# Interface edits in an antibody Fv modelled against RelE

Target, the bacterial addiction module toxin RelE: MYSVLYTREAKESIGRLSLKKKRQIKAAVERIACNPAIGKYLTGDLKGLLSYRSGDYRIIYRIYHKEITVIIVTVAHRKDVYK

Starting Fv: VH: EVQLQQSGPELVKPGASVKMSCKASGYSFTFYSMHWVKQKPGQGLEWIGYIVAENGDTKYNEKFKGKATLTSDKSSSTAYMELSSLASEDSAVYYCARLDKLKGRFYWGQGTLVTVSA VL: NIMMTQSPSSLAVSAGEKVTMSCKSSQSLLDDDDDDDYFAWYQQKPGQSPKLLIYWGDTRHSGVPDRFTGSGSGTDFTLTISSVQAEDLAVYYCHQFKNTLTFGGGTKLEIK

Co-folded model of the target and the binder:
Amino acid sequence: MYSVLYTREAKESIGRLSLKKKRQIKAAVERIACNPAIGKYLTGDLKGLLSYRSGDYRIIYRIYHKEITVIIVTVAHRKDVYK
Amino acid sequence: EVQLQQSGPELVKPGASVKMSCKASGYSFTFYSMHWVKQKPGQGLEWIGYIVAENGDTKYNEKFKGKATLTSDKSSSTAYMELSSLASEDSAVYYCARLDKLKGRFYWGQGTLVTVSA
Amino acid sequence: NIMMTQSPSSLAVSAGEKVTMSCKSSQSLLDDDDDDDYFAWYQQKPGQSPKLLIYWGDTRHSGVPDRFTGSGSGTDFTLTISSVQAEDLAVYYCHQFKNTLTFGGGTKLEIK
Repeated sequence: MYSVLYTREAKESIGRLSLKKKRQIKAAVERIACNPAIGKYLTGDLKGLLSYRSGDYRIIYRIYHKEITVIIVTVAHRKDVYK
Repeated sequence: EVQLQQSGPELVKPGASVKMSCKASGYSFTFYSMHWVKQKPGQGLEWIGYIVAENGDTKYNEKFKGKATLTSDKSSSTAYMELSSLASEDSAVYYCARLDKLKGRFYWGQGTLVTVSA
Repeated sequence: NIMMTQSPSSLAVSAGEKVTMSCKSSQSLLDDDDDDDYFAWYQQKPGQSPKLLIYWGDTRHSGVPDRFTGSGSGTDFTLTISSVQAEDLAVYYCHQFKNTLTFGGGTKLEIK
């Protein structure tokens, strides 16, 4: 089980979500913490980051294997949406 | 909100070097790359390269290898580009740009004008 | 390297006319997992920084007028302006952000 840390950006992005979406994202983060390899490695200028899809959202994270830690960098919806 | 504030215009002599800055705010600078783009007056956009702030990894357009050097400072959230051996063809506006690839949002600095003049 | 080819390089039309411009990439910009095209259209008015018009190939950025429409997928993309206005005088650039950042050569739009 990897420890999970959040950037300020990630906390703010999650904080704007409805309770239902917060629960969905938290469940996805727990899956990542149990097995960080379930995401896809990004390429190019995002090399070193991983992406895990939860519905219309992507959870972007980095694995620090020596520290047994995952940092959640951001949670993104792909498009502009009205709240 | 994401903001990219670039350093002011530079007037330099041929053969000199110039180092410009791009100060970022409003996002997790450490985990993302900063891209640099050149635009000569009345011409198109040319990608120079990027730097990843966390580890200093760079990738350059082959055309700009040896011309441009990209660095960054995580503690100040600032990316730098140094142009060496300046010549008249280096006179241009240079932009920094942050790509939020996952949200499809793009943020441009205001540009730094470099003028190479004898 | 992903090459971006824009056409035409320039065109001139009267206000109210329909304009279509094209951009082709040397590789597919479509992401296999989410069916999104890592492709955008920018507008650059004289003396200004580039501004985002269309992202994900066909999604209009907030505040962009309805007359701007992005279409296409994979390697072939089109920007259409249904009724050109005087303020649309600009150079339009396509670009990809799937791998690094490359731009088309631009299409200069002039209003007669």

The site comprised a RelE loop around Asp45, a strand surface bearing Ile60, Arg62 and Val73, the helix carrying Glu9, and the C-terminal loop around Arg78. Initially, VH covered Asp45, the strands and Glu9, while VL aspartates paired with the target's Lys40, Arg58 and Arg78.

All structures and binding effects described here were computed, not measured. Binder residues are marked VH or VL, and unmarked residues belong to RelE. Numbering is sequential along each chain and follows no antibody scheme.

## CDR-H1 and the rim of the site

In step 1, the form carrying VH S28T and VL T59S was predicted to perform far worse against the target than the starting design. VH Ser28 had rested against Glu9, hydrogen-bonding to it through both side chain and backbone, while VL Thr59 had only grazed Lys79. Both edits preserved a hydroxyl, but the variant could not be placed reliably, leaving the loss unexplained.

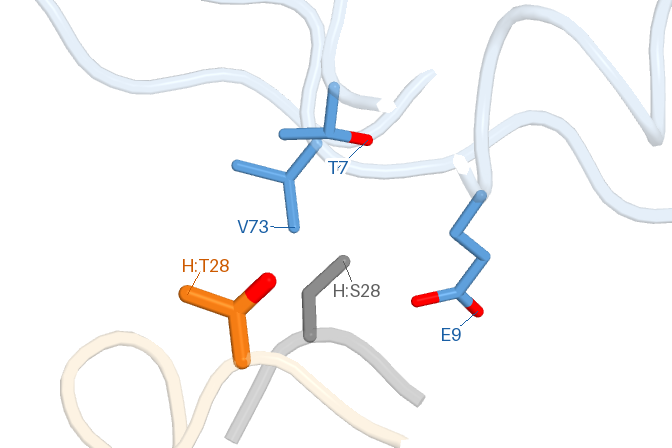
VH S28T near Thr7, Glu9 and Val73, with the old side chain gray, the new one orange and target residues blue. Only one of the repeated predictions is pictured each time, with dashes for its possible hydrogen bonds; only those that persist from model to model count as bonds in the text.

With VH S28T, V52N and A53N plus VL D36N in step 2, the binder was predicted to hold the target more firmly, and it became the best design so far. VH Asn52 hydrogen-bonded to the Lys47 backbone, which a valine side chain cannot do. VH Thr28 and VH Asn53 made no lasting contact, and VL Asn36 exchanged the Arg78 salt bridge for packing against Lys79.

Elsewhere, VH Arg98 paired with Glu9, and VH Ser33 moved its hydrogen bond to the Asp45 backbone. Links from VH Glu54 to Tyr64 and from VH Arg105 to Asp80 disappeared. No single edit could be credited.

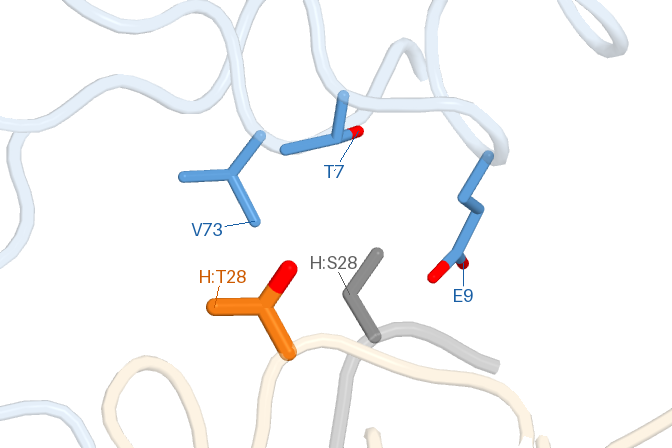
VH S28T shown with Thr7, Glu9 and Val73 of RelE.

## The Asp45 loop and adjoining strands

In step 3, the VH D57E and VL K98L variant showed essentially unchanged predicted binding and was not kept. The longer VH Glu57 reached Lys47 to form a salt bridge, while VL position 98 stayed clear of the target. Exposed ion pairs often barely repay the cost of shedding water, which may have applied here.

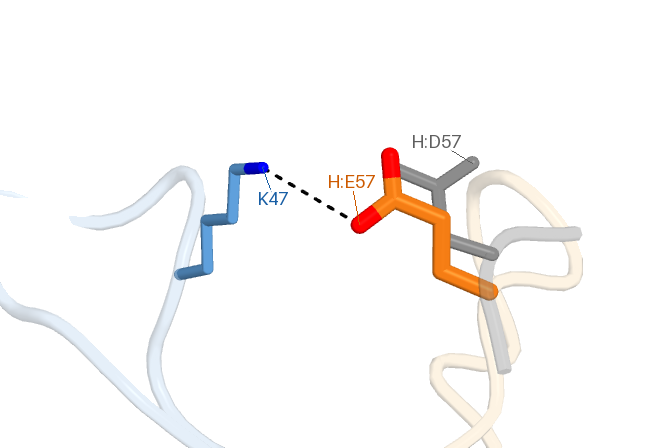
VH D57E beside the target's Lys47.

Step 4 placed VH E54L and L102I on the binder; computed affinity fell sharply relative to the best design so far. VH Leu54 lay against Arg62, as the glutamate had. VH Ile102 kept the leucine's packing with Leu46 and Ile60, added Thr74, and met Arg58 through a backbone hydrogen bond instead of packing. However, VH Ser33 lost its packing against Asp45 and VH Arg98 its Glu9 salt bridge, suggesting an indirect cost.

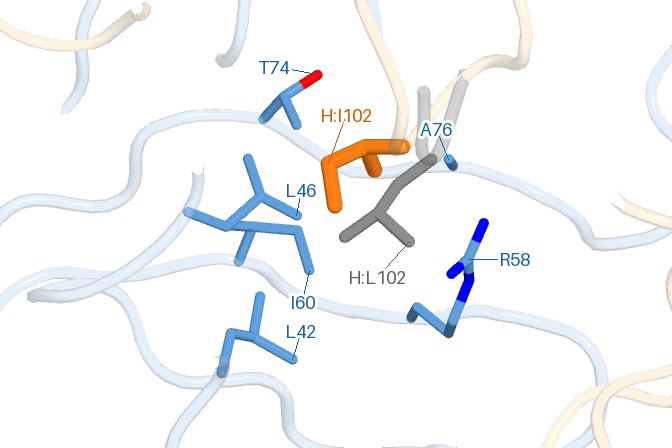
VH L102I among Leu46, Arg58, Ile60 and Thr74.

In step 5, VH Y50T and L102E with VL D33E and D34Q, when placed in the best design so far, shifted modelled binding very unfavorably. VH Tyr50 had covered Gly44 and Asp45 and hydrogen-bonded to their backbones, whereas threonine only brushed Leu46. VH Glu102 paired with Arg58 but brought a charge against the hydrophobic Leu42 and Ile60. VL Glu33 paired with Arg53 in place of Lys40, and VL Gln34 gave up the Arg58 salt bridge. The Fv shifted and VH His35 left Asp45, so a loosened hold on that loop plausibly contributed.

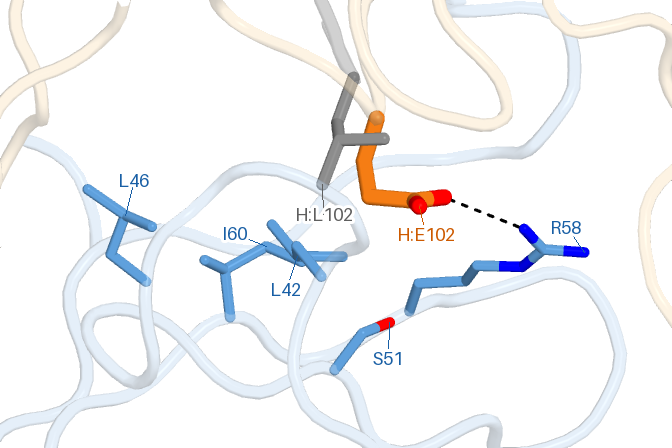
VH L102E among Leu42, Leu46, Arg58 and Ile60.

## CDR-H1, CDR-H3 and the Glu9 helix

In step 6, the VH G26I, F31W, S33Q and K103F variant was predicted to bind the target far worse. No dependable complex emerged. Previously, VH Gly26 had skimmed Arg8, VH Phe31 had nestled against Thr7, Arg62, Ile71 and Val73, and VH Ser33 had held Asp45. VH Lys103 had paired with Glu9 and hydrogen-bonded to Ser13 and Thr74, which a phenyl ring cannot do. Every edit added bulk, so crowding was also possible.

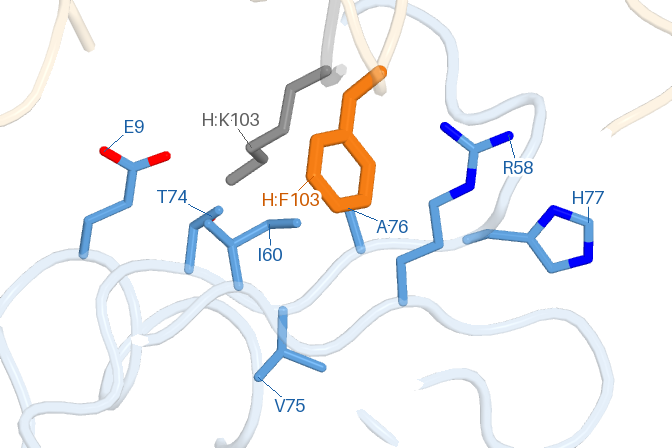
VH K103F with Glu9, Thr74, Val75 and Ala76.

Against the target, the step 7 form, VH G26R, S33A and R98L with VL Y38K, was computed to perform worse than the best design so far. VH Leu98 forfeited the Glu9 salt bridge, and VH Ala33 still touched Asp45 but lacked the hydrogen bond. VH Arg26 brought positive charge near Arg8, while VL Lys38 lost the tyrosine's marginal contact with Arg58. Poorer polar complementarity was a likely cause.

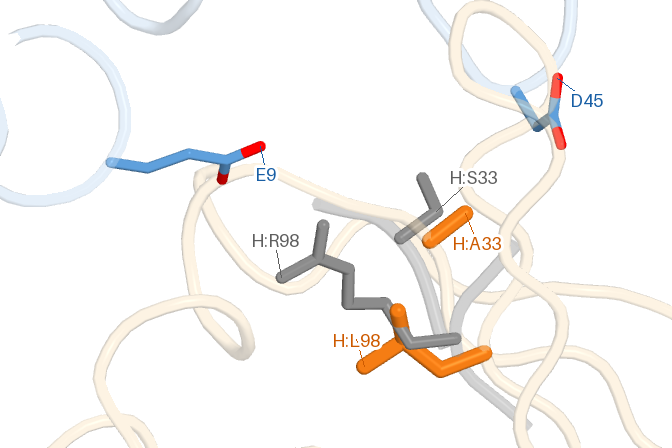
VH S33A and R98L with the target's Glu9 and Asp45.

With VH N52I and K103H in step 8, the modelled binder held the target about as firmly, and neither edit was retained. VH Ile52 packed against Lys47 instead of bonding to its backbone. VH His103 lost Glu9 and Ser13, kept Thr74 and Ala76, and hydrogen-bonded to the Val75 backbone. VH Asp57 gained a Lys47 salt bridge, while VH Arg105 approached the like-charged Arg16. Gains and losses may have cancelled.

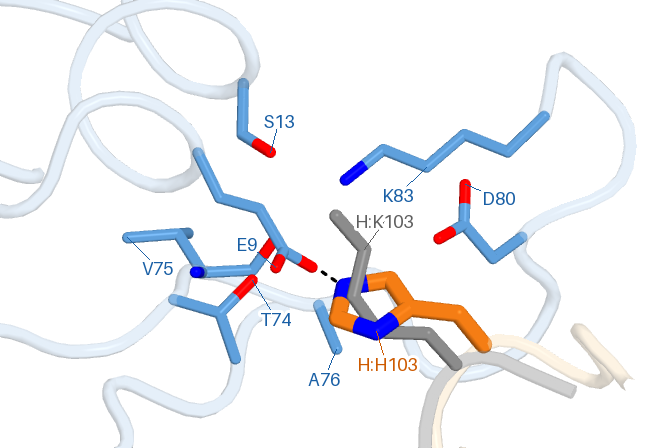
VH K103H with Glu9, Ser13, Thr74, Val75 and Ala76.

## Aromatic contacts and the acidic CDR-L1

In step 9, the VH Y50S and VL D35I variant showed much poorer predicted binding. Its position on RelE was uncertain. The edits removed both the aromatic side chain that had held Gly44 and Asp45 and a carboxylate paired with Arg78. As in step 5, a small hydroxyl residue at VH position 50 accompanied a large loss, although neither step isolated it.

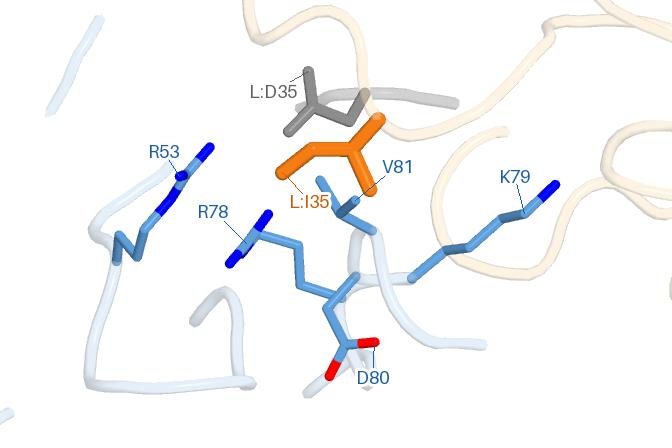
VL D35I laid onto the earlier design's pose, near Arg53, Arg78 and Lys79.

Step 10 introduced VH S33M and VL W56A; expected affinity dropped steeply relative to the best design so far. No trustworthy arrangement was obtained. Methionine could not reproduce the hydroxyl bond of VH Ser33 and may have crowded Asp45, while alanine removed the ring that VL Trp56 had laid against Lys79.

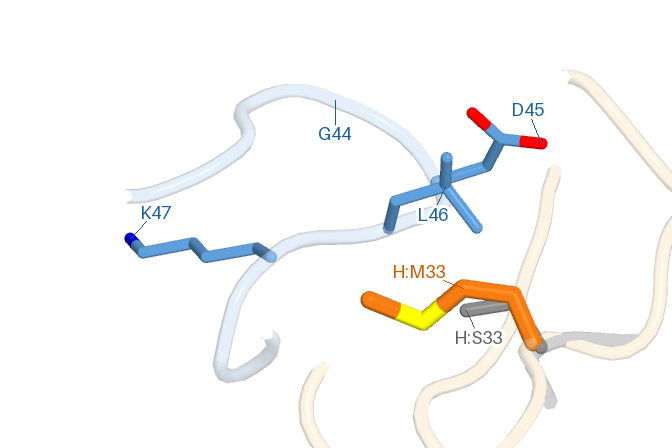
VH S33M beside Gly44, Asp45, Leu46 and Lys47.

In step 11, VH F31W and VL D34L, added to the best design so far, moved predicted binding far in the unfavorable direction. The new contacts could not be assigned. VL Leu34 lacked the charge to pair with Arg58, and tryptophan may have been too large for the strand patch occupied by VH Phe31. Both readings fitted earlier losses, in steps 5 and 6 respectively.

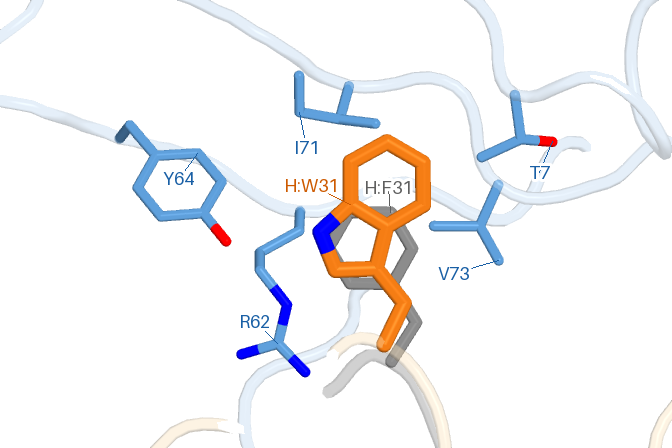
VH F31W among Thr7, Arg62, Tyr64, Ile71 and Val73.

## CDR-H2, its neighbours and the VL periphery

In step 12, the VH E54L and VL Y55F variant was predicted to bind the target better, and it was carried forward. VH Leu54 kept the Arg62 contact and added Gly48 and Leu49, a surface suited to a nonpolar side chain, although VH Tyr50 stopped packing against Gly44. Neither residue at VL position 55 made steady contact. E54L had also appeared in step 4, without the added packing, which cast suspicion on VH L102I for that loss.

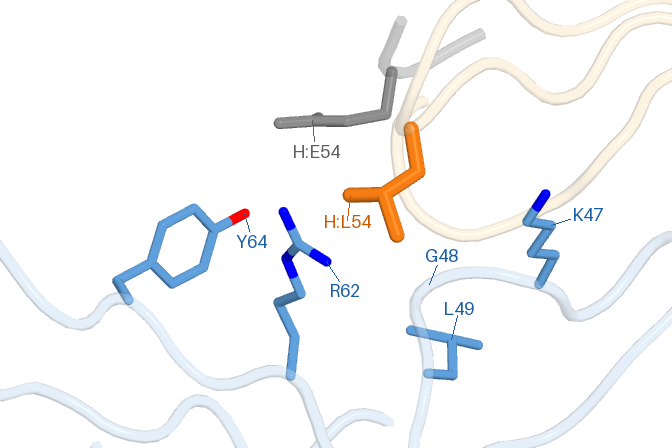
VH E54L beside Gly48, Leu49 and Arg62.

Against the target, the VH T30E and D57E form of step 13 was computed to outperform the best design so far, and replaced it. VH Glu57 turned a glancing contact with Lys47 into packing and a salt bridge, and VL Asn36 gained a hydrogen bond to the Arg78 backbone. VH position 30 remained uninvolved in steady contacts. The same salt bridge had brought no net gain in step 3, so the partner edit or the altered background probably mattered.

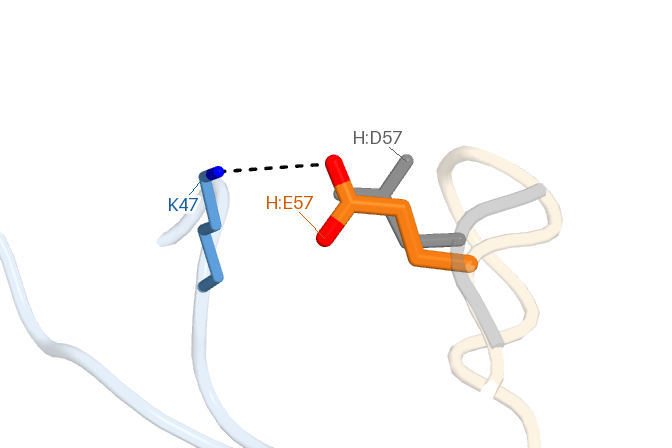
VH D57E shown with Lys47 of RelE.

With VH S33T and VL Y38R in step 14, the binder was expected to hold the target less firmly. VH Thr33 preserved the serine's Asp45 contacts, but VH His35 lost its packing there, perhaps disturbed by the added methyl. Glu9 exchanged contacts with VH Tyr32 for hydrogen bonds to VH Thr28. VL Arg38 lost the faint Arg58 contact and, like lysine in step 7, may have suited that basic surface poorly.

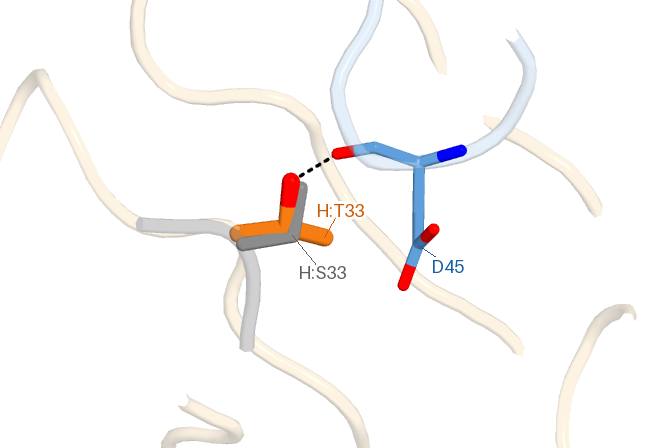
VH S33T beside the target's Asp45.

In step 15, the VL D58E and L101S variant showed better predicted binding and was kept. Neither position steadily touched RelE before or after, so the contacts did not explain the gain.

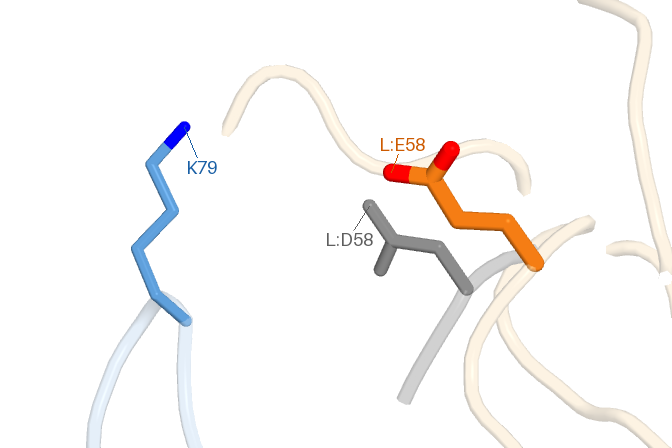
VL D58E shown with the target's Lys79.

## The assembled interface

The step 15 design was the best overall, with predicted binding far better than at the start. It carried VH S28T, T30E, V52N, A53N, E54L and D57E, and VL D36N, Y55F, D58E and L101S.

Final Fv: VH: EVQLQQSGPELVKPGASVKMSCKASGYTFEFYSMHWVKQKPGQGLEWIGYINNLNGETKYNEKFKGKATLTSDKSSSTAYMELSSLASEDSAVYYCARLDKLKGRFYWGQGTLVTVSA VL: NIMMTQSPSSLAVSAGEKVTMSCKSSQSLLDDDDDNDYFAWYQQKPGQSPKLLIFWGETRHSGVPDRFTGSGSGTDFTLTISSVQAEDLAVYYCHQFKNTSTFGGGTKLEIK

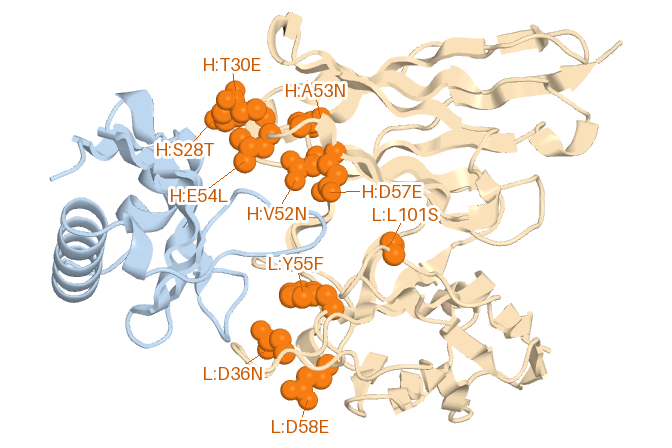
The final complex, with RelE pale blue, the Fv pale orange and side chains differing from the start as orange spheres.

The predictions favored a close polar fit around Asp45, supplied by a small VH Ser33 together with VH His35 and VH Tyr50, while VH Asn52 and VH Glu57 engaged Lys47. They favored moderately sized hydrophobic side chains across the strands and adjoining loop: VH Phe31 at Ile71 and Val73, VH Leu54 at Leu49 and Arg62, and VH Leu102 at Leu46 and Ile60. Complementary charges completed the interface, with VH Arg98 facing Glu9 and VL Asp33, VL Asp34 and VL Asp35 facing Lys40, Arg58 and Arg78. VH position 103 appeared to suit a hydrogen-bonding side chain near Thr74, and the rings of VL Phe55 and VL Trp56 finally rested on Val81.

The predictions disfavored variants that replaced VH Ser33 or VH Leu102, enlarged VH Phe31, truncated VH Tyr50 or VL Trp56, neutralized VH Arg98, VL Asp34 or VL Asp35, or made VL position 38 basic. Because every step combined edits, these preferences remained inferences about individual positions.